The target is the bacterial small ribosomal subunit protein uS8: MAFIIDPIADMLTRIKNAVKRKHKNVAFPYSNIKERILEIMAKEGFIVGYTIEGNGVEKTLVVELKYKGSTSAIFDLKRVSKPSLRVYVSANEVPNVLNGFGLAIISTSKGLLTDKQARKENIGGEVIAYIW

The starting design is a 64-residue minibinder: QYGRPVFKNEEERRRYLRQRRAMEALKERIVQRLKERGESEEDVEEIRRFYEEMIEQMYPLPDQ

Predicted complex (target, then binder):
Amino acid sequence: MAFIIDPIADMLTRIKNAVKRKHKNVAFPYSNIKERILEIMAKEGFIVGYTIEGNGVEKTLVVELKYKGSTSAIFDLKRVSKPSLRVYVSANEVPNVLNGFGLAIISTSKGLLTDKQARKENIGGEVIAYIW
Amino acid sequence: QYGRPVFKNEEERRRYLRQRRAMEALKERIVQRLKERGESEEDVEEIRRFYEEMIEQMYPLPDQ
């Protein structure tokens, strides 16, 4: 039996590996936080989209990866704040990732926001991940 | 990004380097905050190295 200590890191690693192997899809168990991240990634153009398959407690997120020819829309994804070592930024420290071509996902009192959204709201929070 | 950057003009180059410097500055602030929070030297260096590696992937230095 395997325990997943950091489900966000697990999802990001599975996506990174699937992209490296040029897979069309990647799947992993459903959770609300994973879906919130995927919504952001889809809206920002890093993935084609995702679907939820199965029912009840056995739901699975299935992500359709995005490519332009042989080049992935995702260059890399990096998990920052971990359960064992949380990393925070104040409102005036929220980064501008690659002039908007990348993003940071910030966990705030208003939910998960991109760096652009967090700057617009003038709010800081926990730096979950960088995606570019 | 995908290797050494090539810029259309000097303004794009300056913007790129400014963004890199901003990420370097953020790294130092986070590292300092972790030290003040009492995190172990090993954990602080883990985050420093993480940001150093990420910055080089995100904003590799141009030919200089």
């Amino acid at each position: 039996m395997a325990f997943i200590i950091d489900p966000i890191a697990d999802m990001l690693t599975r996506i990174k590996n699937a992209v490296k192997r040029k897979h069309k899809n990647v799947a992993f168990p459903y959770s609300n936080i994973k879906e919130r991240i995927l919504e952001i990634m889809a809206k920002e153009g890093f993935i084609v989209g995702y679907t939820i398959e199965g029912n009840g407690v056995e739901k699975t997120l299935v992500v359709e990866l995005k490519y332009k020819g042989s080049t992935s829309a995702i260059f890399d994804l990096k998990r920052v704040s971990k359960p064992s070592l949380r990393v925070y930024v104040s409102a005036n420290e929220v980064p501008n990732v690659l002039n908007g071509f990348g993003l940071a996902i910030i966990s705030t009192s208003k939910g998960l926001l991109t760096d652009k959204q967090a700057r617009k709201e003038n709010i800081g929070g926990e730096v979950i991940a960088y995606i570019w | 990004q995908y290797g050494r950057p090539v810029f259309k003009n000097e303004e794009e180059r300056r913007r790129y380097l400014r963004q890199r410097r901003a990420m370097e500055a953020l790294k130092e602030r986070i590292v300092q905050r972790l030290k003040e929070r009492g995190e172990s030297e090993e954990d602080v260096e883990e985050i420093r190295r993480f940001y150093e590696e990420m910055i080089e992937q995100m904003y590799p230095l141009p030919d200089q």

The binder lays two helices across a site made of strands and loops. The target offers nonpolar surface at Val80, Leu85, Val87, Pro95 and Val97, aromatic rings at Phe75, Tyr130 and Trp132, and charges at Asp76, Lys78, Lys82 and Glu93. Its loop from Asn96 to Asn99 supplies hydrogen-bonding groups.

Nothing here was measured: structures and binding outcomes alike are computational predictions. Each trial mutates the running best, which at first is the starting design.

## Trial 1: Q19R

Binder Gln19, in the first helix, rests against target Asn99 and hydrogen-bonds to it. What is the expected effect of Q19R?

Probably much weaker binding. The variant cannot be placed on the target with confidence. Arginine's extra length or positive charge may suit this loop poorly.

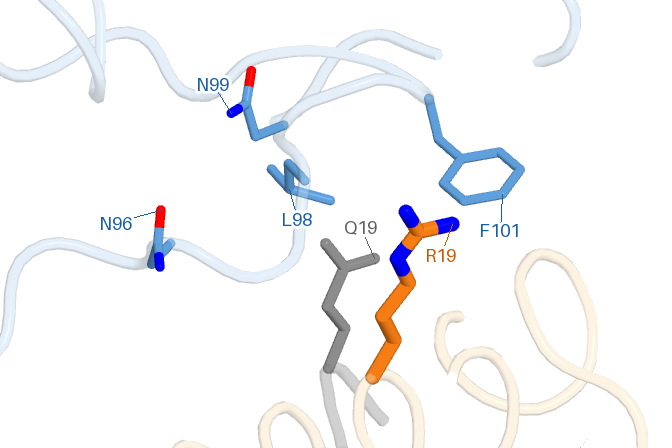
Q19R near target Asn96, Leu98, Asn99 and Phe101, with the old side chain gray, the new one orange and target residues blue. The close-ups each come from a single predicted structure, whose polar contacts are dashed; the text goes by what most predictions agree on, which may be fewer bonds.

## Trial 2: M23L

Binder Met23, also in the first helix, lies against target Pro95 and Tyr130. Could you say whether M23L is a favourable change?

It is predicted to be strongly unfavourable, and no reliable complex emerges. Leucine is also hydrophobic, but it is shorter and branched, so it may fail to span the space between these target rings.

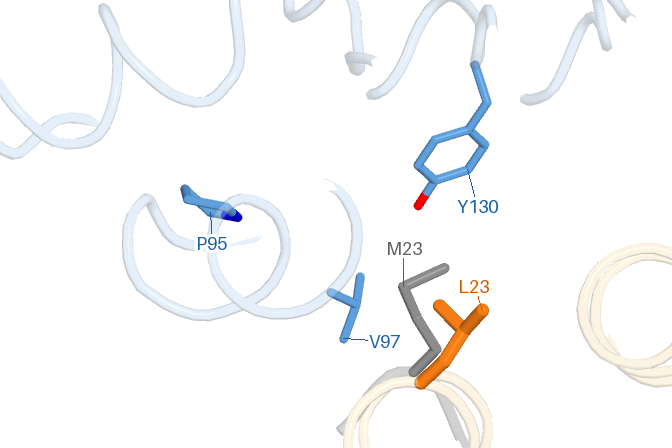
M23L beside target Pro95, Val97 and Tyr130.

## Trial 3: Q19Y and Q57L

Binder Gln19 hydrogen-bonds to target Asn99, while Gln57, in the binder's second helix, touches target Trp132. Can a variant with Q19Y and Q57L out-bind the running best?

No, it is predicted to fall short, and its placement is uncertain. Both mutations replace an amide with a more hydrophobic group, possibly where polarity is useful, but their effects cannot be separated.

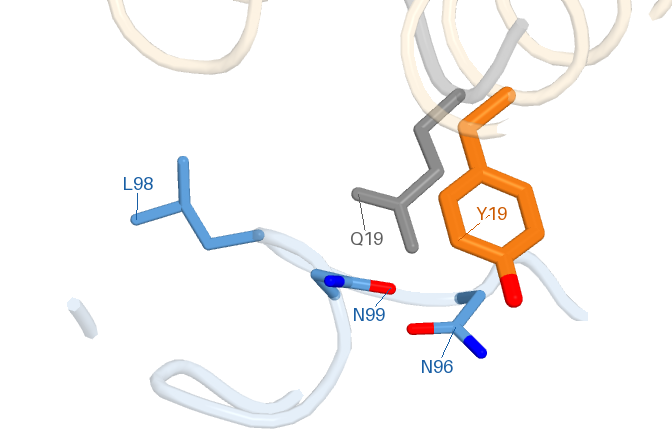
Q19Y with target Asn96, Leu98 and Asn99.

## Trial 4: Q19F

Q19F puts a plain aromatic ring in place of the binder amide that meets target Asn99. How is binding expected to respond?

It probably weakens. There is no dependable bound structure to inspect, but phenylalanine cannot make glutamine's side-chain hydrogen bond, which may account for the loss.

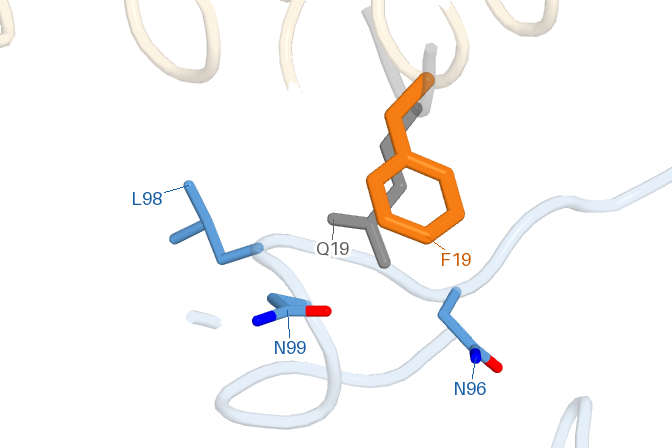
Q19F alongside target Asn96, Leu98 and Asn99.

## Trial 5: Q1I and R29Y

Binder Gln1 has no lasting contact with the target, whereas Arg29, in the first helix, leans on target Glu93 and forms a salt bridge with it. Is Q1I with R29Y favourable for binding?

No, the prediction is strongly unfavourable, with no convincing docked arrangement. A rigid ring may fit badly where flexible arginine lay, though Q1I could also contribute.

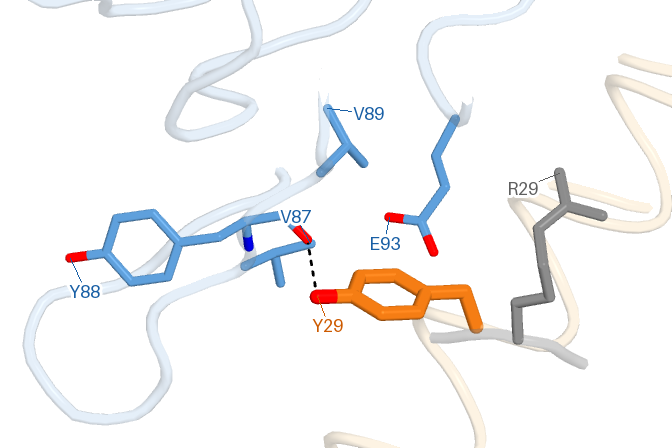
R29Y near target Val87, Tyr88, Val89 and Glu93.

## Trial 6: R29H

Here binder Arg29, the salt-bridge partner of target Glu93, changes alone. Can the R29H variant out-bind the running best?

No, it is expected to fall far short, and its position on the target is unresolved. Histidine is mostly uncharged, but like tyrosine it also brings a ring close to the helix. Shape could therefore be the trouble, and lost charge need not be the cause.

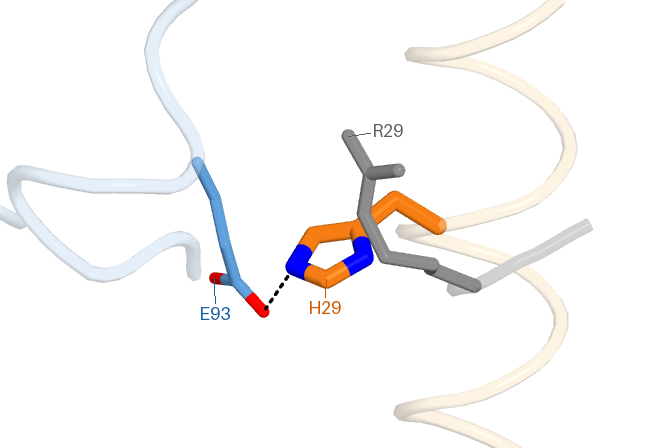
R29H next to target Glu93.

## Trial 7: E46P

Binder Glu46, in the second helix, forms a salt bridge with target Lys82. What is the expected outcome of E46P?

Probably greatly diminished binding, with no trustworthy model of the complex. Proline removes the charge and lacks the backbone NH that a helix uses for hydrogen bonding, so it may disturb the helix as well as the ion pair.

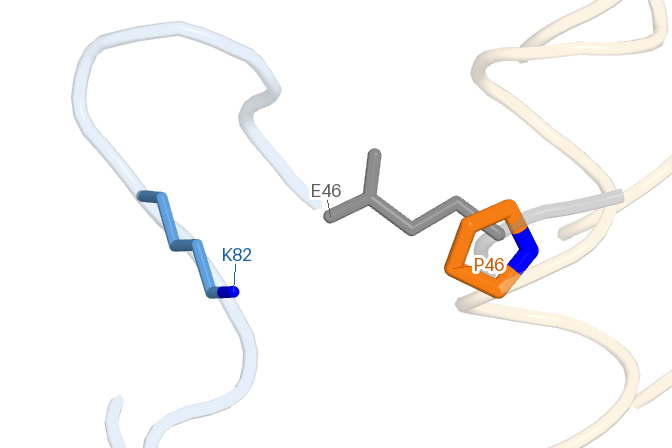
E46P beside target Lys82.

## Trial 8: R37Y

Binder Arg37, late in the first helix, hydrogen-bonds to the backbone of target Arg86. Would you call R37Y a favourable change?

It is computed to be unfavourable, and the binding geometry is uncertain. Tyrosine probably cannot present a hydrogen-bond donor to that backbone as the flexible arginine does.

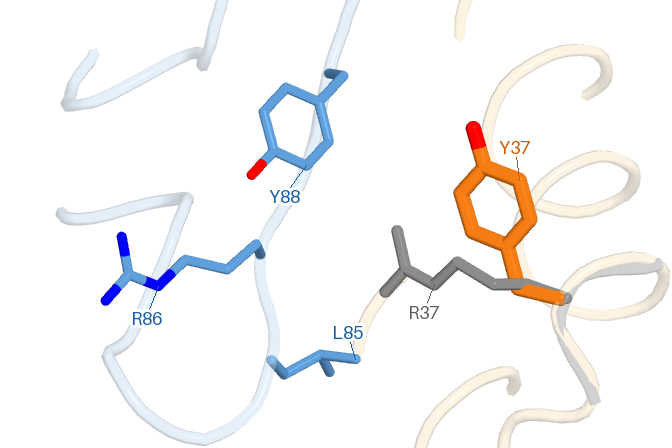
R37Y with target Leu85, Arg86 and Tyr88.

## Trial 9: Y2R

Tyr2, in the binder's opening loop, touches target Phe75. Can the Y2R variant bind more tightly than the running best?

No, the prediction is a tie, so the starting design stays. Arg2 also lies against target Phe75, suggesting that this contact does not require an aromatic partner.

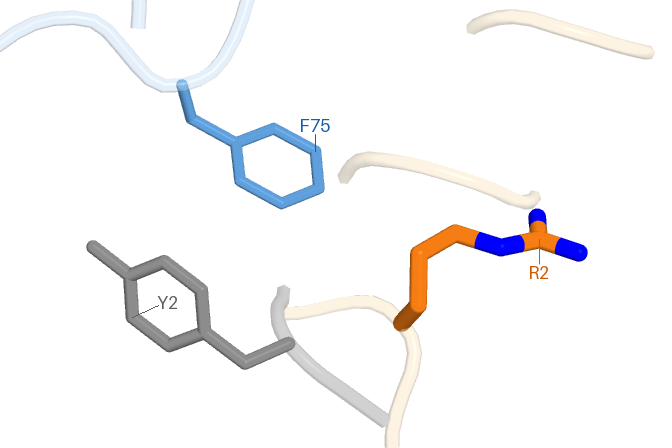
Y2R next to target Phe75.

## Trial 10: Q19E and Q57E

Binder Gln19 meets target Asn99, and binder Gln57 meets target Trp132. What should we expect when Q19E and Q57E turn both amides into carboxylates?

Binding is predicted to improve, and this variant becomes the running best.

Binder Glu19 still touches target Asn99 and now hydrogen-bonds to the backbone of Leu98 and Asn99. Binder Glu57 keeps the contact with target Trp132, adds Phe75 and Asp76, and forms a salt bridge with Lys78. Elsewhere, binder Arg15 reaches target Asn99 and binder Leu26 reaches target Val89.

Carboxylates accept backbone hydrogen bonds well, and the new salt bridge may offset repulsion from target Asp76. Neither mutation can be credited alone.

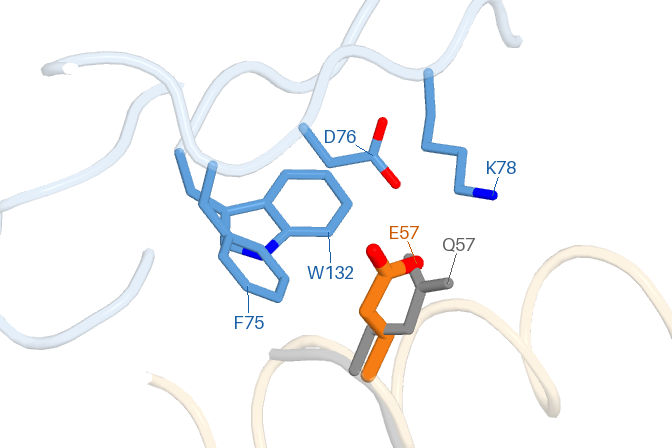
Q57E among target Phe75, Asp76, Lys78 and Trp132.

## Trial 11: E57D

Binder Glu57 now touches target Phe75, Asp76 and Trp132 and pairs with Lys78. Is E57D, which shortens it by one carbon, a favourable change?

No, it is predicted to be unfavourable. Asp57 retains the salt bridge and remains near the negative target Asp76, but loses the packing against all three neighbours. Glutamate's reach seems to supply something that charge alone cannot.

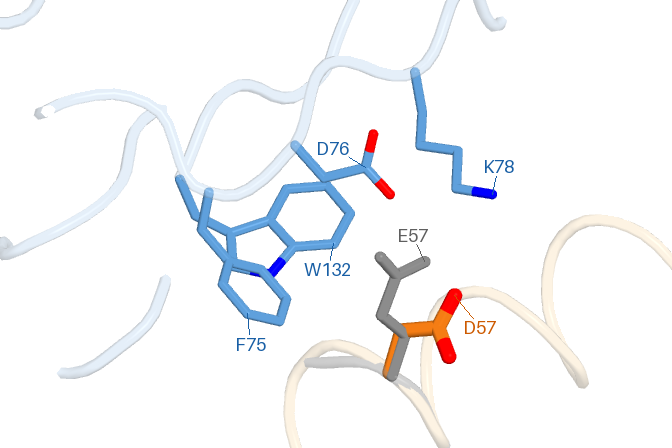
E57D with target Phe75, Asp76, Lys78 and Trp132.

## Trial 12: M23F

Binder Met23 sits against target Pro95 and Tyr130. Can the M23F variant out-bind the running best?

Yes, by a large predicted margin, and M23F is carried forward with both glutamates.

Phe23 keeps both contacts and adds target Val97. Binder Ala22 now touches target Pro95 and binder Ile47 touches target Val87, while binder Leu26 leaves target Val89 and Pro95. The broad, flat ring probably fills this hydrophobic patch more fully than methionine or leucine does.

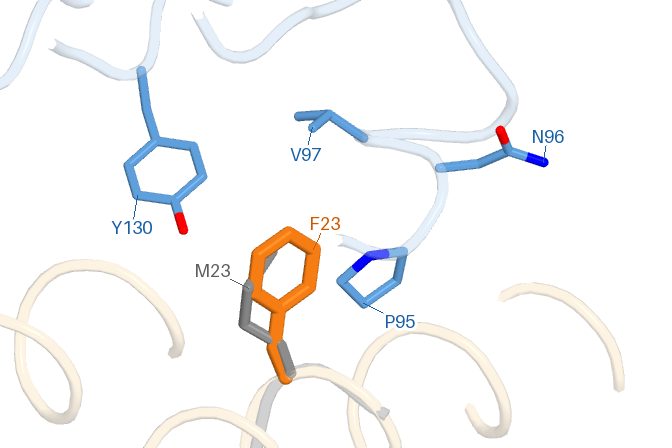
M23F among target Pro95, Asn96, Val97 and Tyr130.

## Trial 13: F23W and R33Y

Binder Phe23 contacts target Pro95, Val97 and Tyr130. Farther along the same helix, Arg33 hydrogen-bonds to the backbone of target Tyr88 and pairs with Glu93. What is the expected outcome of F23W with R33Y?

Probably much poorer binding. Trp23 keeps the old contacts, adds target Val94 and hydrogen-bonds to the Asn96 backbone, but binder Tyr33 only grazes target Tyr88. Binder Arg15 loses target Asn99, and binder Glu19 loses its contact with target Asn96 and its bond to Leu98.

The larger indole may disturb the fit along that loop, or tyrosine may be a poor replacement at position 33. Either mutation could be responsible.

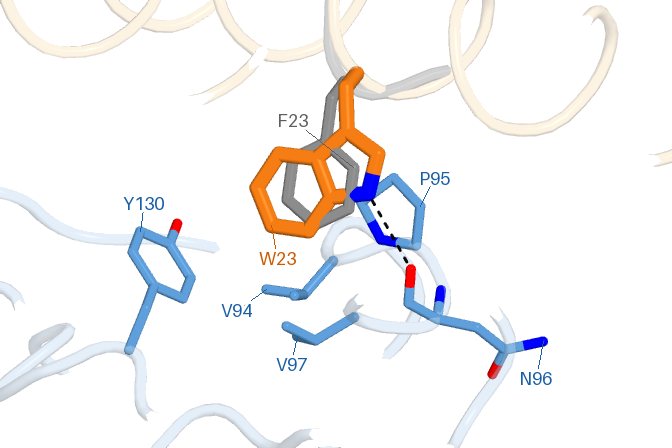
F23W with target Val94, Pro95, Asn96, Val97 and Tyr130.

## Trial 14: Y2V

Binder Tyr2 still rests on target Phe75. Could the smaller side chain of Y2V be favourable?

It is predicted to be neutral and is not kept. Val2 maintains the contact, while binder Leu26 and Ile30 pick up target Val94 and Val89, respectively. Position 2 appears tolerant of quite different side chains.

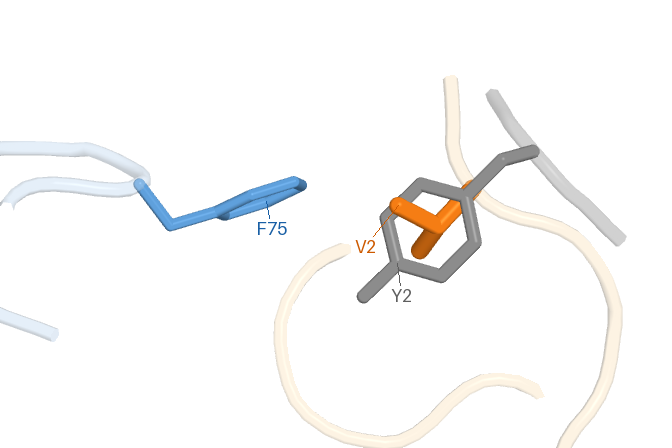
Y2V beside target Phe75.

## Trial 15: R29S and R33D

Binder Arg29 and Arg33 both form salt bridges with target Glu93, and Arg33 also bonds to the backbone of target Tyr88. Can a variant with R29S and R33D out-bind the running best?

No, it is predicted to tie, and the arginines stay. Binder Ser29 hydrogen-bonds to target Glu93, while Asp33 makes no persistent contact. Binder Ile30 gains target Val89, binder Arg37 gains target Tyr88, and binder Phe50 loses target Arg79.

The salt bridges seem dispensable in this combination, perhaps because the new contacts compensate. That supports shape as the earlier problem with rings at position 29.

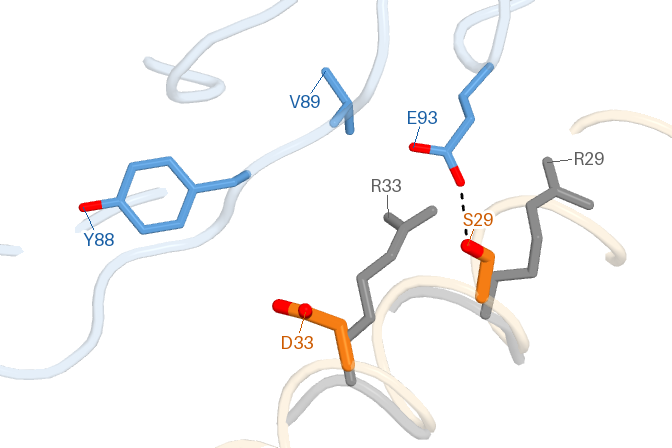
R29S and R33D near target Tyr88, Val89 and Glu93.

## Trial 16: D43V

Binder Asp43, early in the second helix, lies against target Leu85. What is D43V expected to do to binding?

Probably weaken it greatly. Val43 still touches that leucine, but binder Glu39 no longer does. Binder Arg37 also loses its bond to the backbone of target Arg86, and binder Ile47 loses target Val87. Valine branches close to the backbone and is a poor helix former, so it may unsettle this end of the binder.

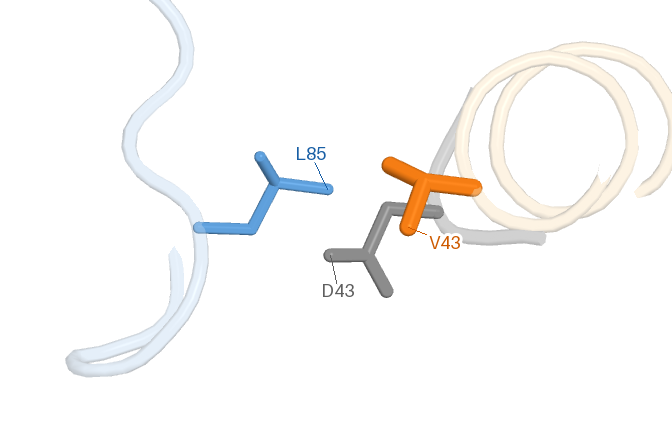
D43V next to target Leu85.

## Trial 17: E19K and I30M

In the running best, binder Glu19 touches target Asn96 and bonds to the backbone of Leu98 and Asn99. Binder Ile30, in the same helix, contacts target Val87. Is E19K with I30M a favourable change?

No, it is predicted to be strongly unfavourable, and no clear binding mode is found. Lysine's side chain cannot accept backbone hydrogen bonds, and the result echoes Q19R, although I30M may share the blame.

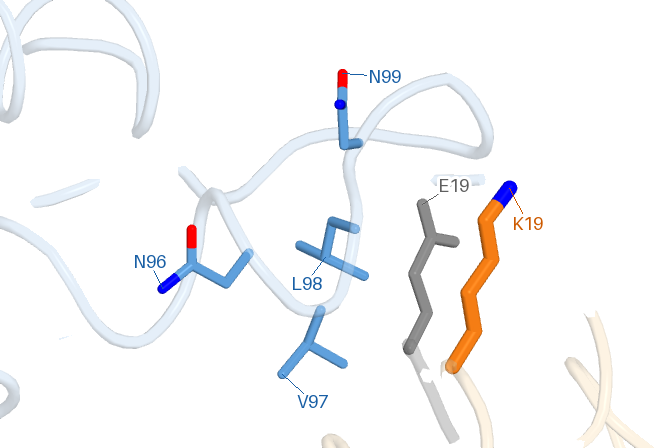
E19K alongside target Asn96, Val97, Leu98 and Asn99.

## Trial 18: R37F and E57L

Binder Arg37 bonds to the backbone of target Arg86. Binder Glu57 pairs with target Lys78 and touches Phe75, Asp76 and Trp132. Can a variant with R37F and E57L out-bind the running best?

No, it is computed to fall far short and cannot be reliably positioned. Both new side chains lack the polar groups that made those bonds, a plausible cause, though the share of each is unknown.

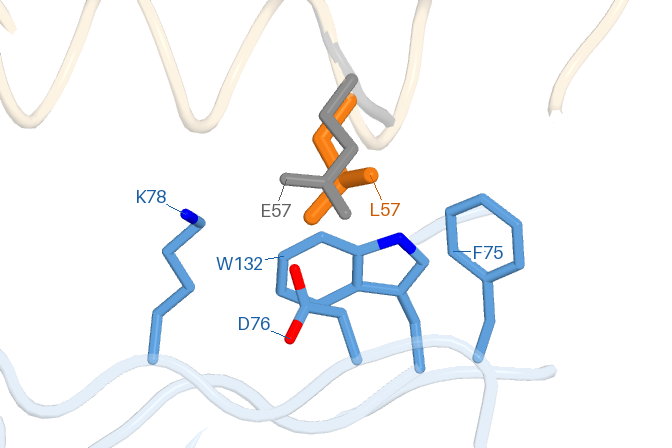
E57L, laid onto the earlier design's pose, with target Phe75, Asp76, Lys78 and Trp132.

## What this target wants from a binder

The overall best design carries Q19E, M23F and Q57E, has a confidently modelled interface, and is predicted to bind far better than the start.

Its sequence is: QYGRPVFKNEEERRRYLRERRAFEALKERIVQRLKERGESEEDVEEIRRFYEEMIEEMYPLPDQ

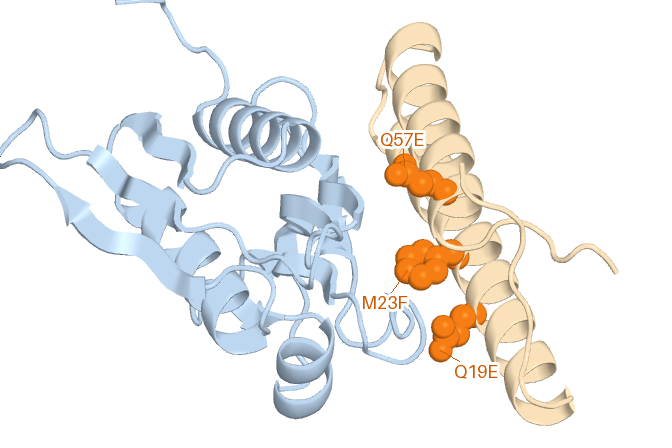
The final complex, with the target pale blue, the binder pale orange and the side chains of Q19E, M23F and Q57E as orange spheres.

The predictions favour a hydrophobic centre with phenylalanine at binder position 23, against target Pro95, Val97 and Tyr130. Binder Ile47, Phe50, Tyr51, Met54 and Met58 extend this surface over target Leu85, Val80, Tyr130 and Trp132, although no trial tests them.

Around that centre, they favour glutamates at binder positions 19 and 57, introduced as a pair. The first bonds to the target backbone at Leu98 and Asn99, and the second is long enough both to pair with target Lys78 and to lie against Trp132. They also favour keeping binder Arg37 by the target's Arg86 backbone, Asp43 by its Leu85 and Glu46 by its Lys82. Binder position 2 is permissive, and positions 29 and 33 tolerate serine and aspartate together.

In the binder, the predictions argue against positive or aromatic residues at 19, leucine at 23, rings at 29 or 37, valine at 43, proline at 46 and aspartate at 57. Tryptophan at 23, tyrosine at 33 and leucine at 57 are also suspect, but each appears only alongside another mutation.